Nanobody variants against a Roadblock/LC7 domain-containing protein

The target is a Roadblock/LC7 domain-containing protein from Nitrososphaerota.

Target sequence: MEDYKSFLEVLMVSNKNIRFSAICSLDGELLFQKRREDVKELFSLEETKKQLNQTIESWKTRAEIKDKIGNPLYSVTSYEKIKRMTISIDSEHLLFISMDNKNDEVEMLKKIDMKNISALLDIGLTTS

Starting nanobody, numbered sequentially along the chain: ELQLVESGGGLVQAGGSLTVSCAASGFTVGAYAMGWSRQAPGKERELVAGIYSDTEIIAADTVKGRFTISRDNAKNTLYLQMNSLKPEDTAMYYCARMDINHRRFKTRFYWGQGTQVTVSG

The predicted pose of the binder on its target:
Amino acid sequence: MEDYKSFLEVLMVSNKNIRFSAICSLDGELLFQKRREDVKELFSLEETKKQLNQTIESWKTRAEIKDKIGNPLYSVTSYEKIKRMTISIDSEHLLFISMDNKNDEVEMLKKIDMKNISALLDIGLTTS
Amino acid sequence: ELQLVESGGGLVQAGGSLTVSCAASGFTVGAYAMGWSRQAPGKERELVAGIYSDTEIIAADTVKGRFTISRDNAKNTLYLQMNSLKPEDTAMYYCARMDINHRRFKTRFYWGQGTQVTVSG
Repeated sequence: MEDYKSFLEVLMVSNKNIRFSAICSLDGELLFQKRREDVKELFSLEETKKQLNQTIESWKTRAEIKDKIGNPLYSVTSYEKIKRMTISIDSEHLLFISMDNKNDEVEMLKKIDMKNISALLDIGLTTS
Repeated sequence: ELQLVESGGGLVQAGGSLTVSCAASGFTVGAYAMGWSRQAPGKERELVAGIYSDTEIIAADTVKGRFTISRDNAKNTLYLQMNSLKPEDTAMYYCARMDINHRRFKTRFYWGQGTQVTVSG
């Protein structure tokens, strides 16, 4: 778990466009969160928890058919001002990322590590 | 075994400059993502600068433009040049190796013992 917290710290320092990142359990427990210090929060803590819980429930619904088409890997929801990503990081945890929606979002996804996203889609069967 | 030894900390007046150094052994600094973290009394440790490659250097917003991370691979040494120091920069400064696992979304930090930087005035 501490290794996940450290990853969030590196992610936030490396990617200036990210406003917020969090790791939650599928049971809805918020385990870690990081917010960029110079960014005014758009949402209260209560609003944030509600939005995270709604996202987790949607994720569980997608996973109901995993025996037919596999596990959900990630999703992206793009609003006019904000882009959000949800990423499965293991069988019990999700990574949430909220960022400003700018023309350079492809470049920001590269910095969030498109290798990880590409690796999830290409699942390395030769892992050691 | 991996060792990180920080040095160069001390007392400096606000507006001053200081360079801290980190001598590494047991691995090659050029082969790993490296960084500097700091911890002020009563606060959590925070990453302030990182060097992922010769072309990928980052700094936290709180120190951007004031702190410069660099490394000398021949000496196996990491540096943090700190300029325009403020009392808020007072902290224990830790050299860190960052083992970033991009596929597992995990980072393990390996730290030294730290070097104290105190900014007065």

All structures and binding effects here are predicted by computation, and none has been measured.

We begin with the binder edits Arg103Ile/Lys106Glu, both in CDR3. Arg103 has no stable contact, while Lys106 rests against target Asp3 and Tyr4. Per the model, binding moves sharply downward relative to the reference, meaning the best design so far, here the starting nanobody. The variant cannot be placed reliably on the target. A glutamate beside target Asp3 may be repelled, but the effects of the two edits cannot be separated.

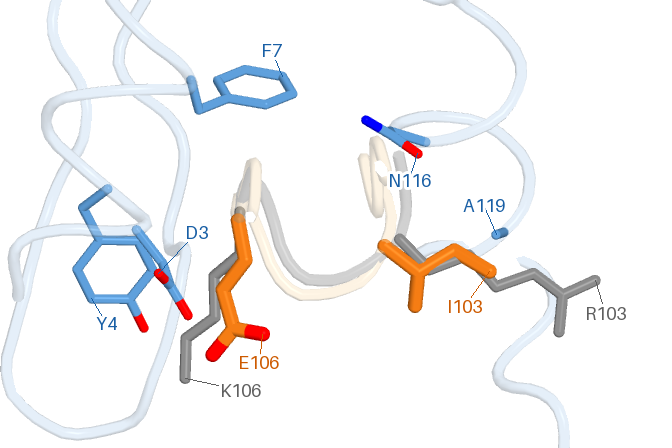
Arg103Ile/Lys106Glu near target Asp3, Tyr4 and Asn116, with old side chains gray, new ones orange and target residues blue. Each close-up shows one of several predicted models, with close polar atoms joined by dashes; the description keeps to bonds found in a majority of the models.

His102Arg/Thr107Val also changes CDR3. His102 grazes target Phe7; Thr107 lies against target Ser6 and Phe7 and shares a backbone-to-backbone hydrogen bond with Asp3. Against the reference, this variant wins on predicted affinity, and both edits carry forward. Val107 keeps those contacts and adds target Val10, Arg102 brushes target Phe7, Asp122 and Leu125, and binder Ile100 leaves Phe7. Swapping threonine's hydroxyl for a methyl plausibly suits this nonpolar helix face, though either edit could be responsible.

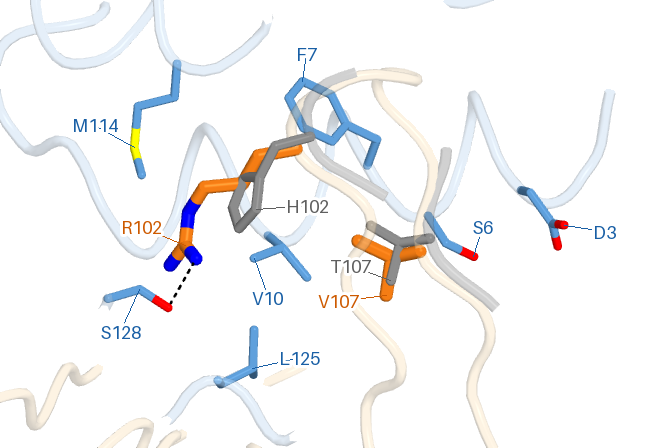
His102Arg/Thr107Val with target Asp3, Ser6, Phe7, Val10 and Leu125.

Tyr32Leu replaces a CDR1 residue with no lasting target contact. Its computed binding is judged far worse than that of the reference. Leu32 makes no stable contact either, yet the binder shifts: its Tyr52 loses a hydrogen bond to target Ser14, and its Phe109 picks up target Asp3 and Phe7. Direct contacts do not explain this; the tyrosine may support the shape of the binding loops.

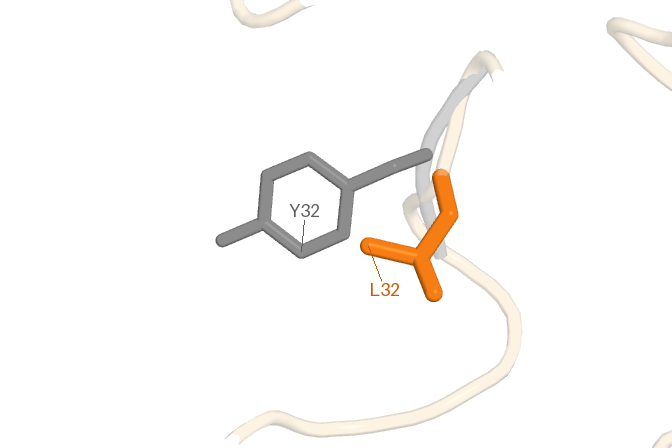
Tyr32Leu, with no target residue close enough to be drawn.

Lys106Tyr/Val107Met alters two CDR3 neighbors that together cover target Asp3, Tyr4, Ser6, Phe7 and Val10. Here the edits greatly lower predicted binding, and the reference stands. No dependable pose emerges. A bulky ring and a longer side chain may crowd the helix, although neither is tested alone.

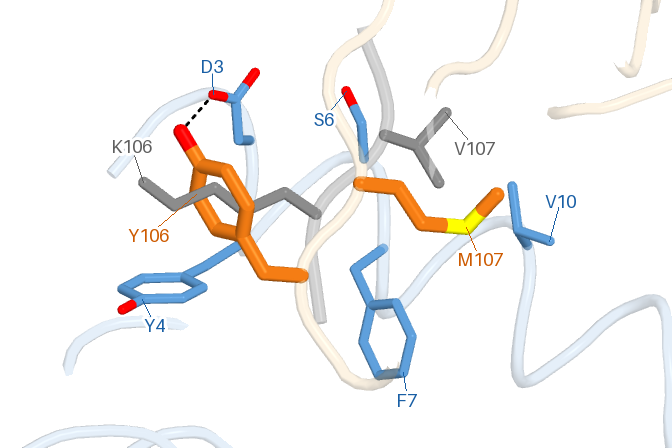
Lys106Tyr/Val107Met with target Asp3, Tyr4, Ser6, Phe7 and Val10.

Phe105Ile changes a CDR3 residue that touches target Phe7, on a helix, and Ile87, Ile89 and Leu95, on strands. Given this edit, the variant is expected to fall far short of the reference in binding. Its placement is uncertain. Isoleucine is still hydrophobic, but its short, branched shape probably cannot span this nonpolar pocket as the flat ring does.

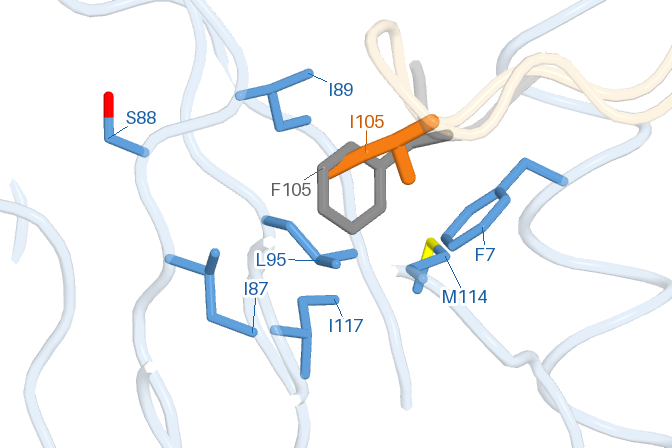
Phe105Ile with target Phe7, Ile87, Ile89 and Leu95.

Tyr52Arg lies in CDR2, where the tyrosine hydrogen-bonds to target Ser14. Modelled binding moves upward, and this variant becomes the reference. Arg52 gives up Ser14 to lie against target Leu125 and Thr126, with a hydrogen bond to the Thr126 backbone. Binder Ile58, Arg102 and Arg103 gain contacts with target Leu125, Ser118 and Asn116, respectively. The long, polar-tipped side chain seems to help engage the target's C-terminal loop.

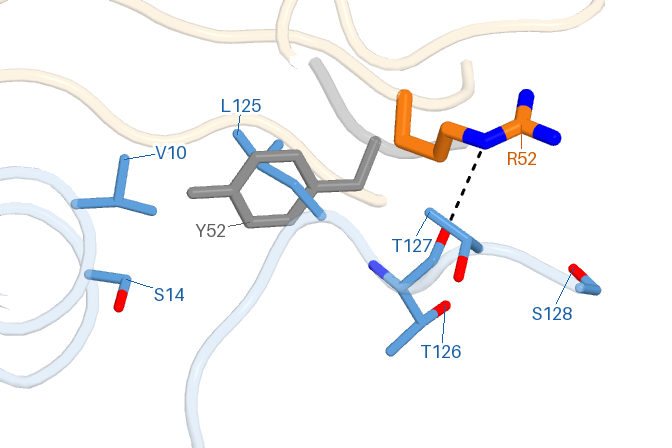
Tyr52Arg with target Ser14, Leu125, Thr126 and Thr127.

Phe105Leu returns to the CDR3 ring, whose partners now also include target Ile117 and Ser118. Against the reference, the variant loses heavily on predicted affinity. Leu105 touches target Phe7, Met114 and Ile117 but none of the strand residues, and binder Arg103 leaves target Asn116. Leucine apparently fills only part of the pocket.

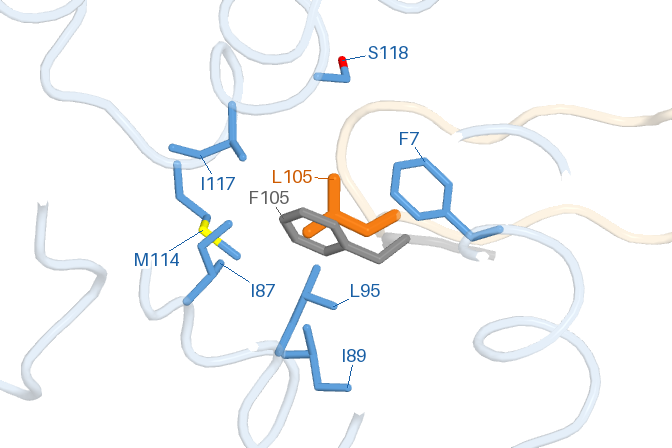
Phe105Leu with target Phe7, Ile87, Ile89, Leu95, Met114 and Ile117.

Gly50Val adds a side chain in CDR2, where glycine just skims target Leu125. The model judges binding far worse than for the reference and offers no trustworthy pose. There may be little room for a side chain here, or the backbone may need glycine's flexibility.

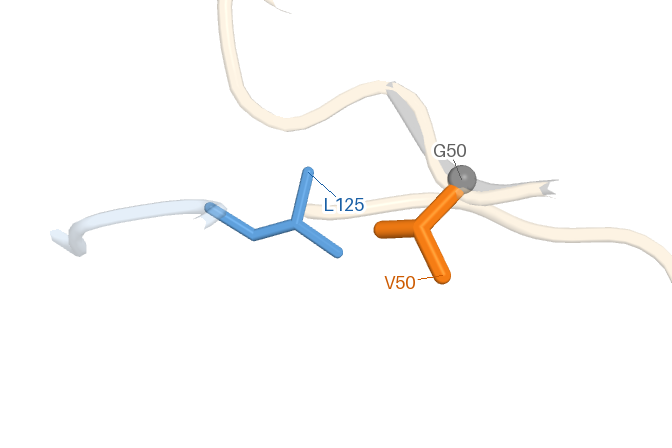
Gly50Val with target Leu125.

Phe105Thr puts a small polar residue in place of the CDR3 ring between target Phe7 and the strands. Here the edit lowers computed binding steeply from the reference. The binder shifts, leaving Thr105 against target Tyr4, Phe7 and Ile89, while binder Arg52 and Ile100 lose target Thr126 and Leu125, respectively. Threonine likely leaves much of the pocket empty, and its hydroxyl is a poor match for nonpolar walls.

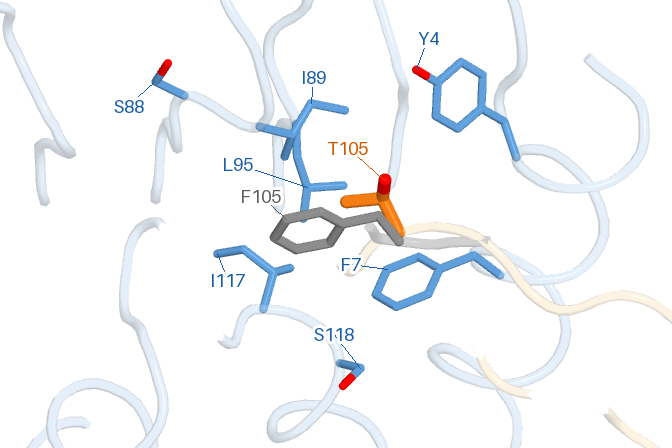
Phe105Thr with target Tyr4, Phe7, Ile89 and Leu95.

Phe109Gly changes a CDR3 residue that sits against target Ser6 and Val10. The variant is expected to bind much more weakly than the reference, and its pose is unresolved. Glycine has no side chain to cover that patch of helix, and it may also loosen the loop.

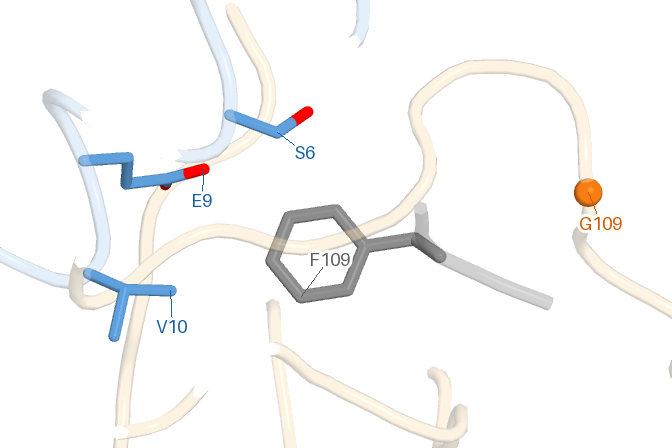
Phe109Gly with target Ser6, Glu9 and Val10.

Phe105His/Val107Ile edits both the CDR3 pocket residue and the valine that meets target Asp3, Ser6, Phe7 and Val10. Per the model, binding drops far below the reference. In a shifted pose, His105 has no stable contact, and Ile107 touches target Asp3, Tyr4 and Phe7 without the backbone hydrogen bond. Histidine's smaller, polar ring probably suits the pocket poorly, though the isoleucine may contribute to the loss.

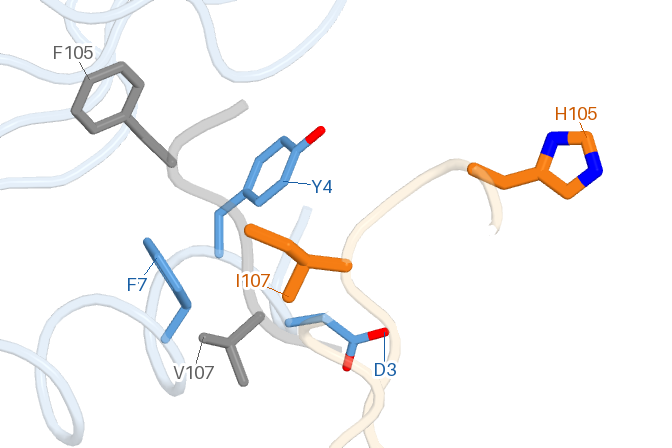
Phe105His/Val107Ile with target Asp3, Tyr4 and Phe7.

Arg52Leu/Lys106Thr replaces the CDR2 arginine at target Leu125 and Thr126 and the CDR3 lysine at target Asp3 and Tyr4. The variant loses to the reference on predicted affinity. Thr106 keeps the lysine's partners, but Leu52 meets target Val10 instead, and binder Ile58 and Ile100 both release target Leu125. This suggests a weaker hold on the C-terminal loop, without ruling out a role for Lys106Thr.

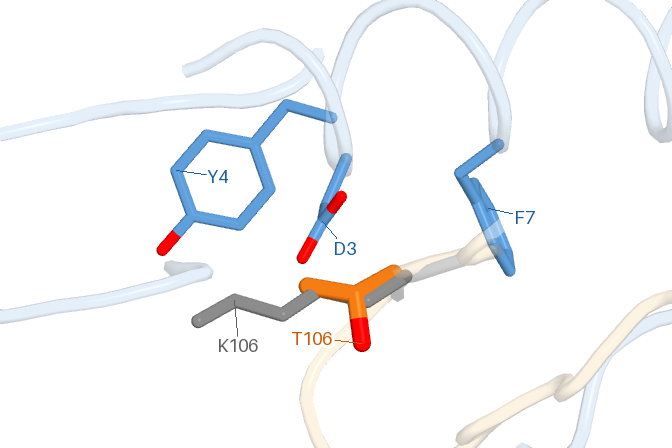
Lys106Thr with target Asp3, Tyr4 and Phe7.

Ile100Leu moves the branch point of a CDR3 side chain that rests on target Leu125. Its computed binding is judged far worse than the reference's. Leu100 only grazes target Ile123, and binder Arg52 loses its hydrogen bond to target Thr126. Since isoleucine and leucine are isomers of similar hydrophobicity, shape is the likely cause.

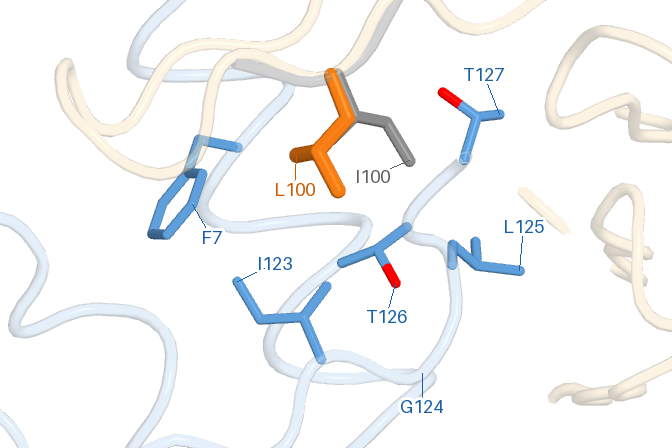
Ile100Leu with target Ile123, Leu125 and Thr126.

Ile51Lys/Phe109Gly changes a CDR2 residue that skims target Leu125, along with the CDR3 ring on target Ser6 and Val10. Given these edits, binding is expected to fall far short of the reference. No reliable pose results. Phe109Gly alone carries a large predicted penalty, so we learn little about the lysine.

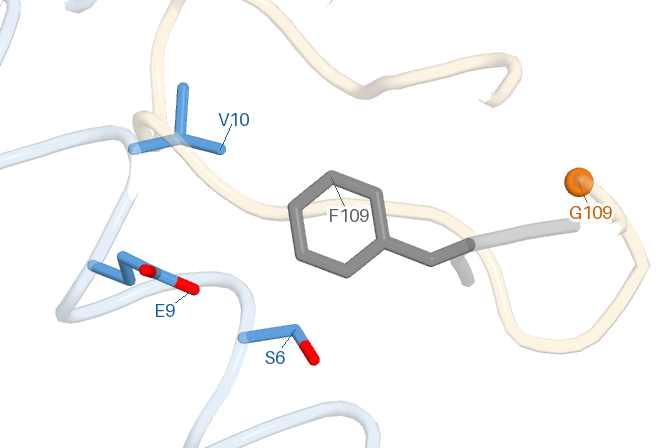
Phe109Gly with target Ser6, Glu9 and Val10.

Gly50Pro revisits the CDR2 glycine that lightly touches target Leu125. Here the edit lowers predicted binding, so the reference is kept. Pro50 meets target Val13, but binder Ile58 loses target Val13 and Ser14, and binder Arg52 no longer hydrogen-bonds to target Thr126. As with valine, added bulk or a restricted backbone may disturb the neighbors, though the penalty is smaller.

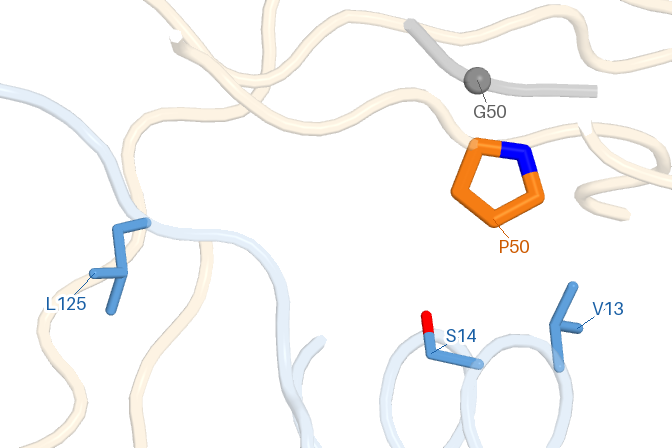
Gly50Pro with target Val13, Ser14 and Leu125.

Glu56Asn changes a CDR2 residue that leans on target Leu125 and hydrogen-bonds to the backbone of Leu125 and Thr126. Modelled binding moves upward, making this the reference. Asn56 keeps the same contacts. Binder Ile100 gains target Thr126 as binder Arg52 loses it, and binder Phe105 adds target Tyr4. A shorter, neutral amide may make these hydrogen bonds at a lower cost in shedding water than a carboxylate.

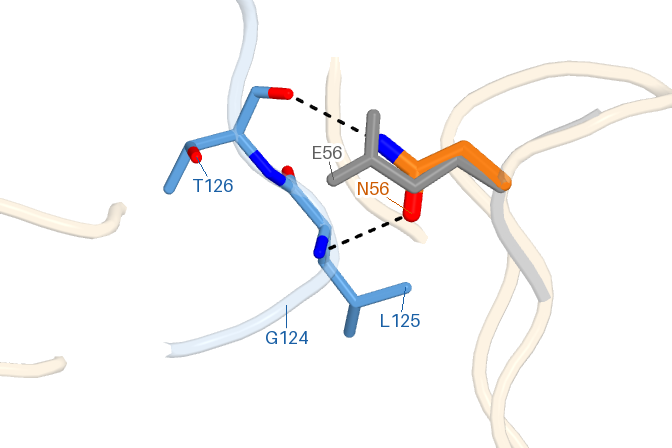
Glu56Asn with target Gly124, Leu125 and Thr126.

Arg52Leu, on its own, replaces the CDR2 arginine that now lies against target Leu125 and Thr127. Against the reference, it loses heavily on predicted affinity. The binder shifts, Leu52 again meets target Val10, and binder Ala33 and Asn56 lose target Leu125. Arginine's value seems to lie in reaching this loop more than in any one hydrogen bond.

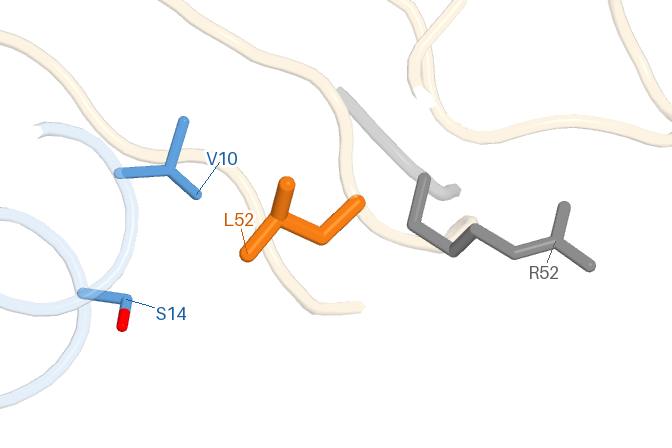
Arg52Leu with target Val10 and Ser14.

The best design overall carries Tyr52Arg/Glu56Asn/His102Arg/Thr107Val. It is predicted to bind far better than the start, with a confidently modelled interface.

Its sequence: ELQLVESGGGLVQAGGSLTVSCAASGFTVGAYAMGWSRQAPGKERELVAGIRSDTNIIAADTVKGRFTISRDNAKNTLYLQMNSLKPEDTAMYYCARMDINRRRFKVRFYWGQGTQVTVSG

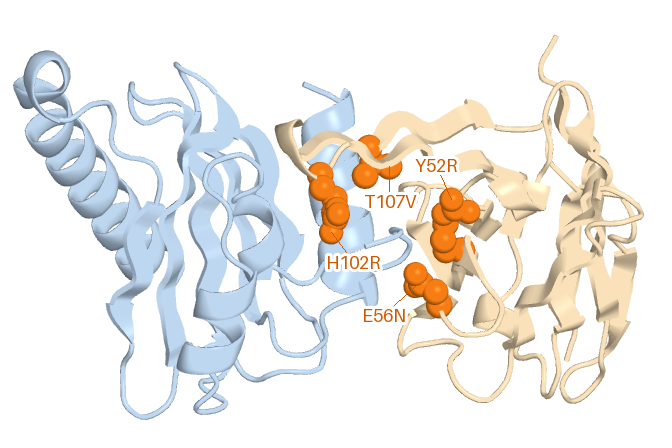
The whole final complex, with the target pale blue, the binder pale orange and the side chains that differ from the start as orange spheres.

The predictions favor a binder that covers three parts of this target. For the pocket formed by target Phe7, Ile87, Ile89, Leu95 and Ile117, they favor a large nonpolar ring at binder position 105, where phenylalanine outranks isoleucine, leucine and threonine. Along the N-terminal helix, they favor binder Phe109 and a compact residue at 107 whose backbone bonds to target Asp3, although valine's advantage is seen only together with Arg102. Around target Leu125 in the C-terminal loop, they favor the binder's long Arg52, neutral hydrogen-bonding Asn56 and beta-branched Ile100. Framework salt bridges, from binder Glu44 to target Lys5 and binder Asp61 to target Lys16 and Arg36, also appear in the model but are untested.

In the binder, the predictions argue against shrinking Phe105 or Phe109, putting valine or proline in place of Gly50, and using leucine at 32, 52 or 100. Hydrophobicity alone appears insufficient: a side chain also needs the shape and reach to suit its site.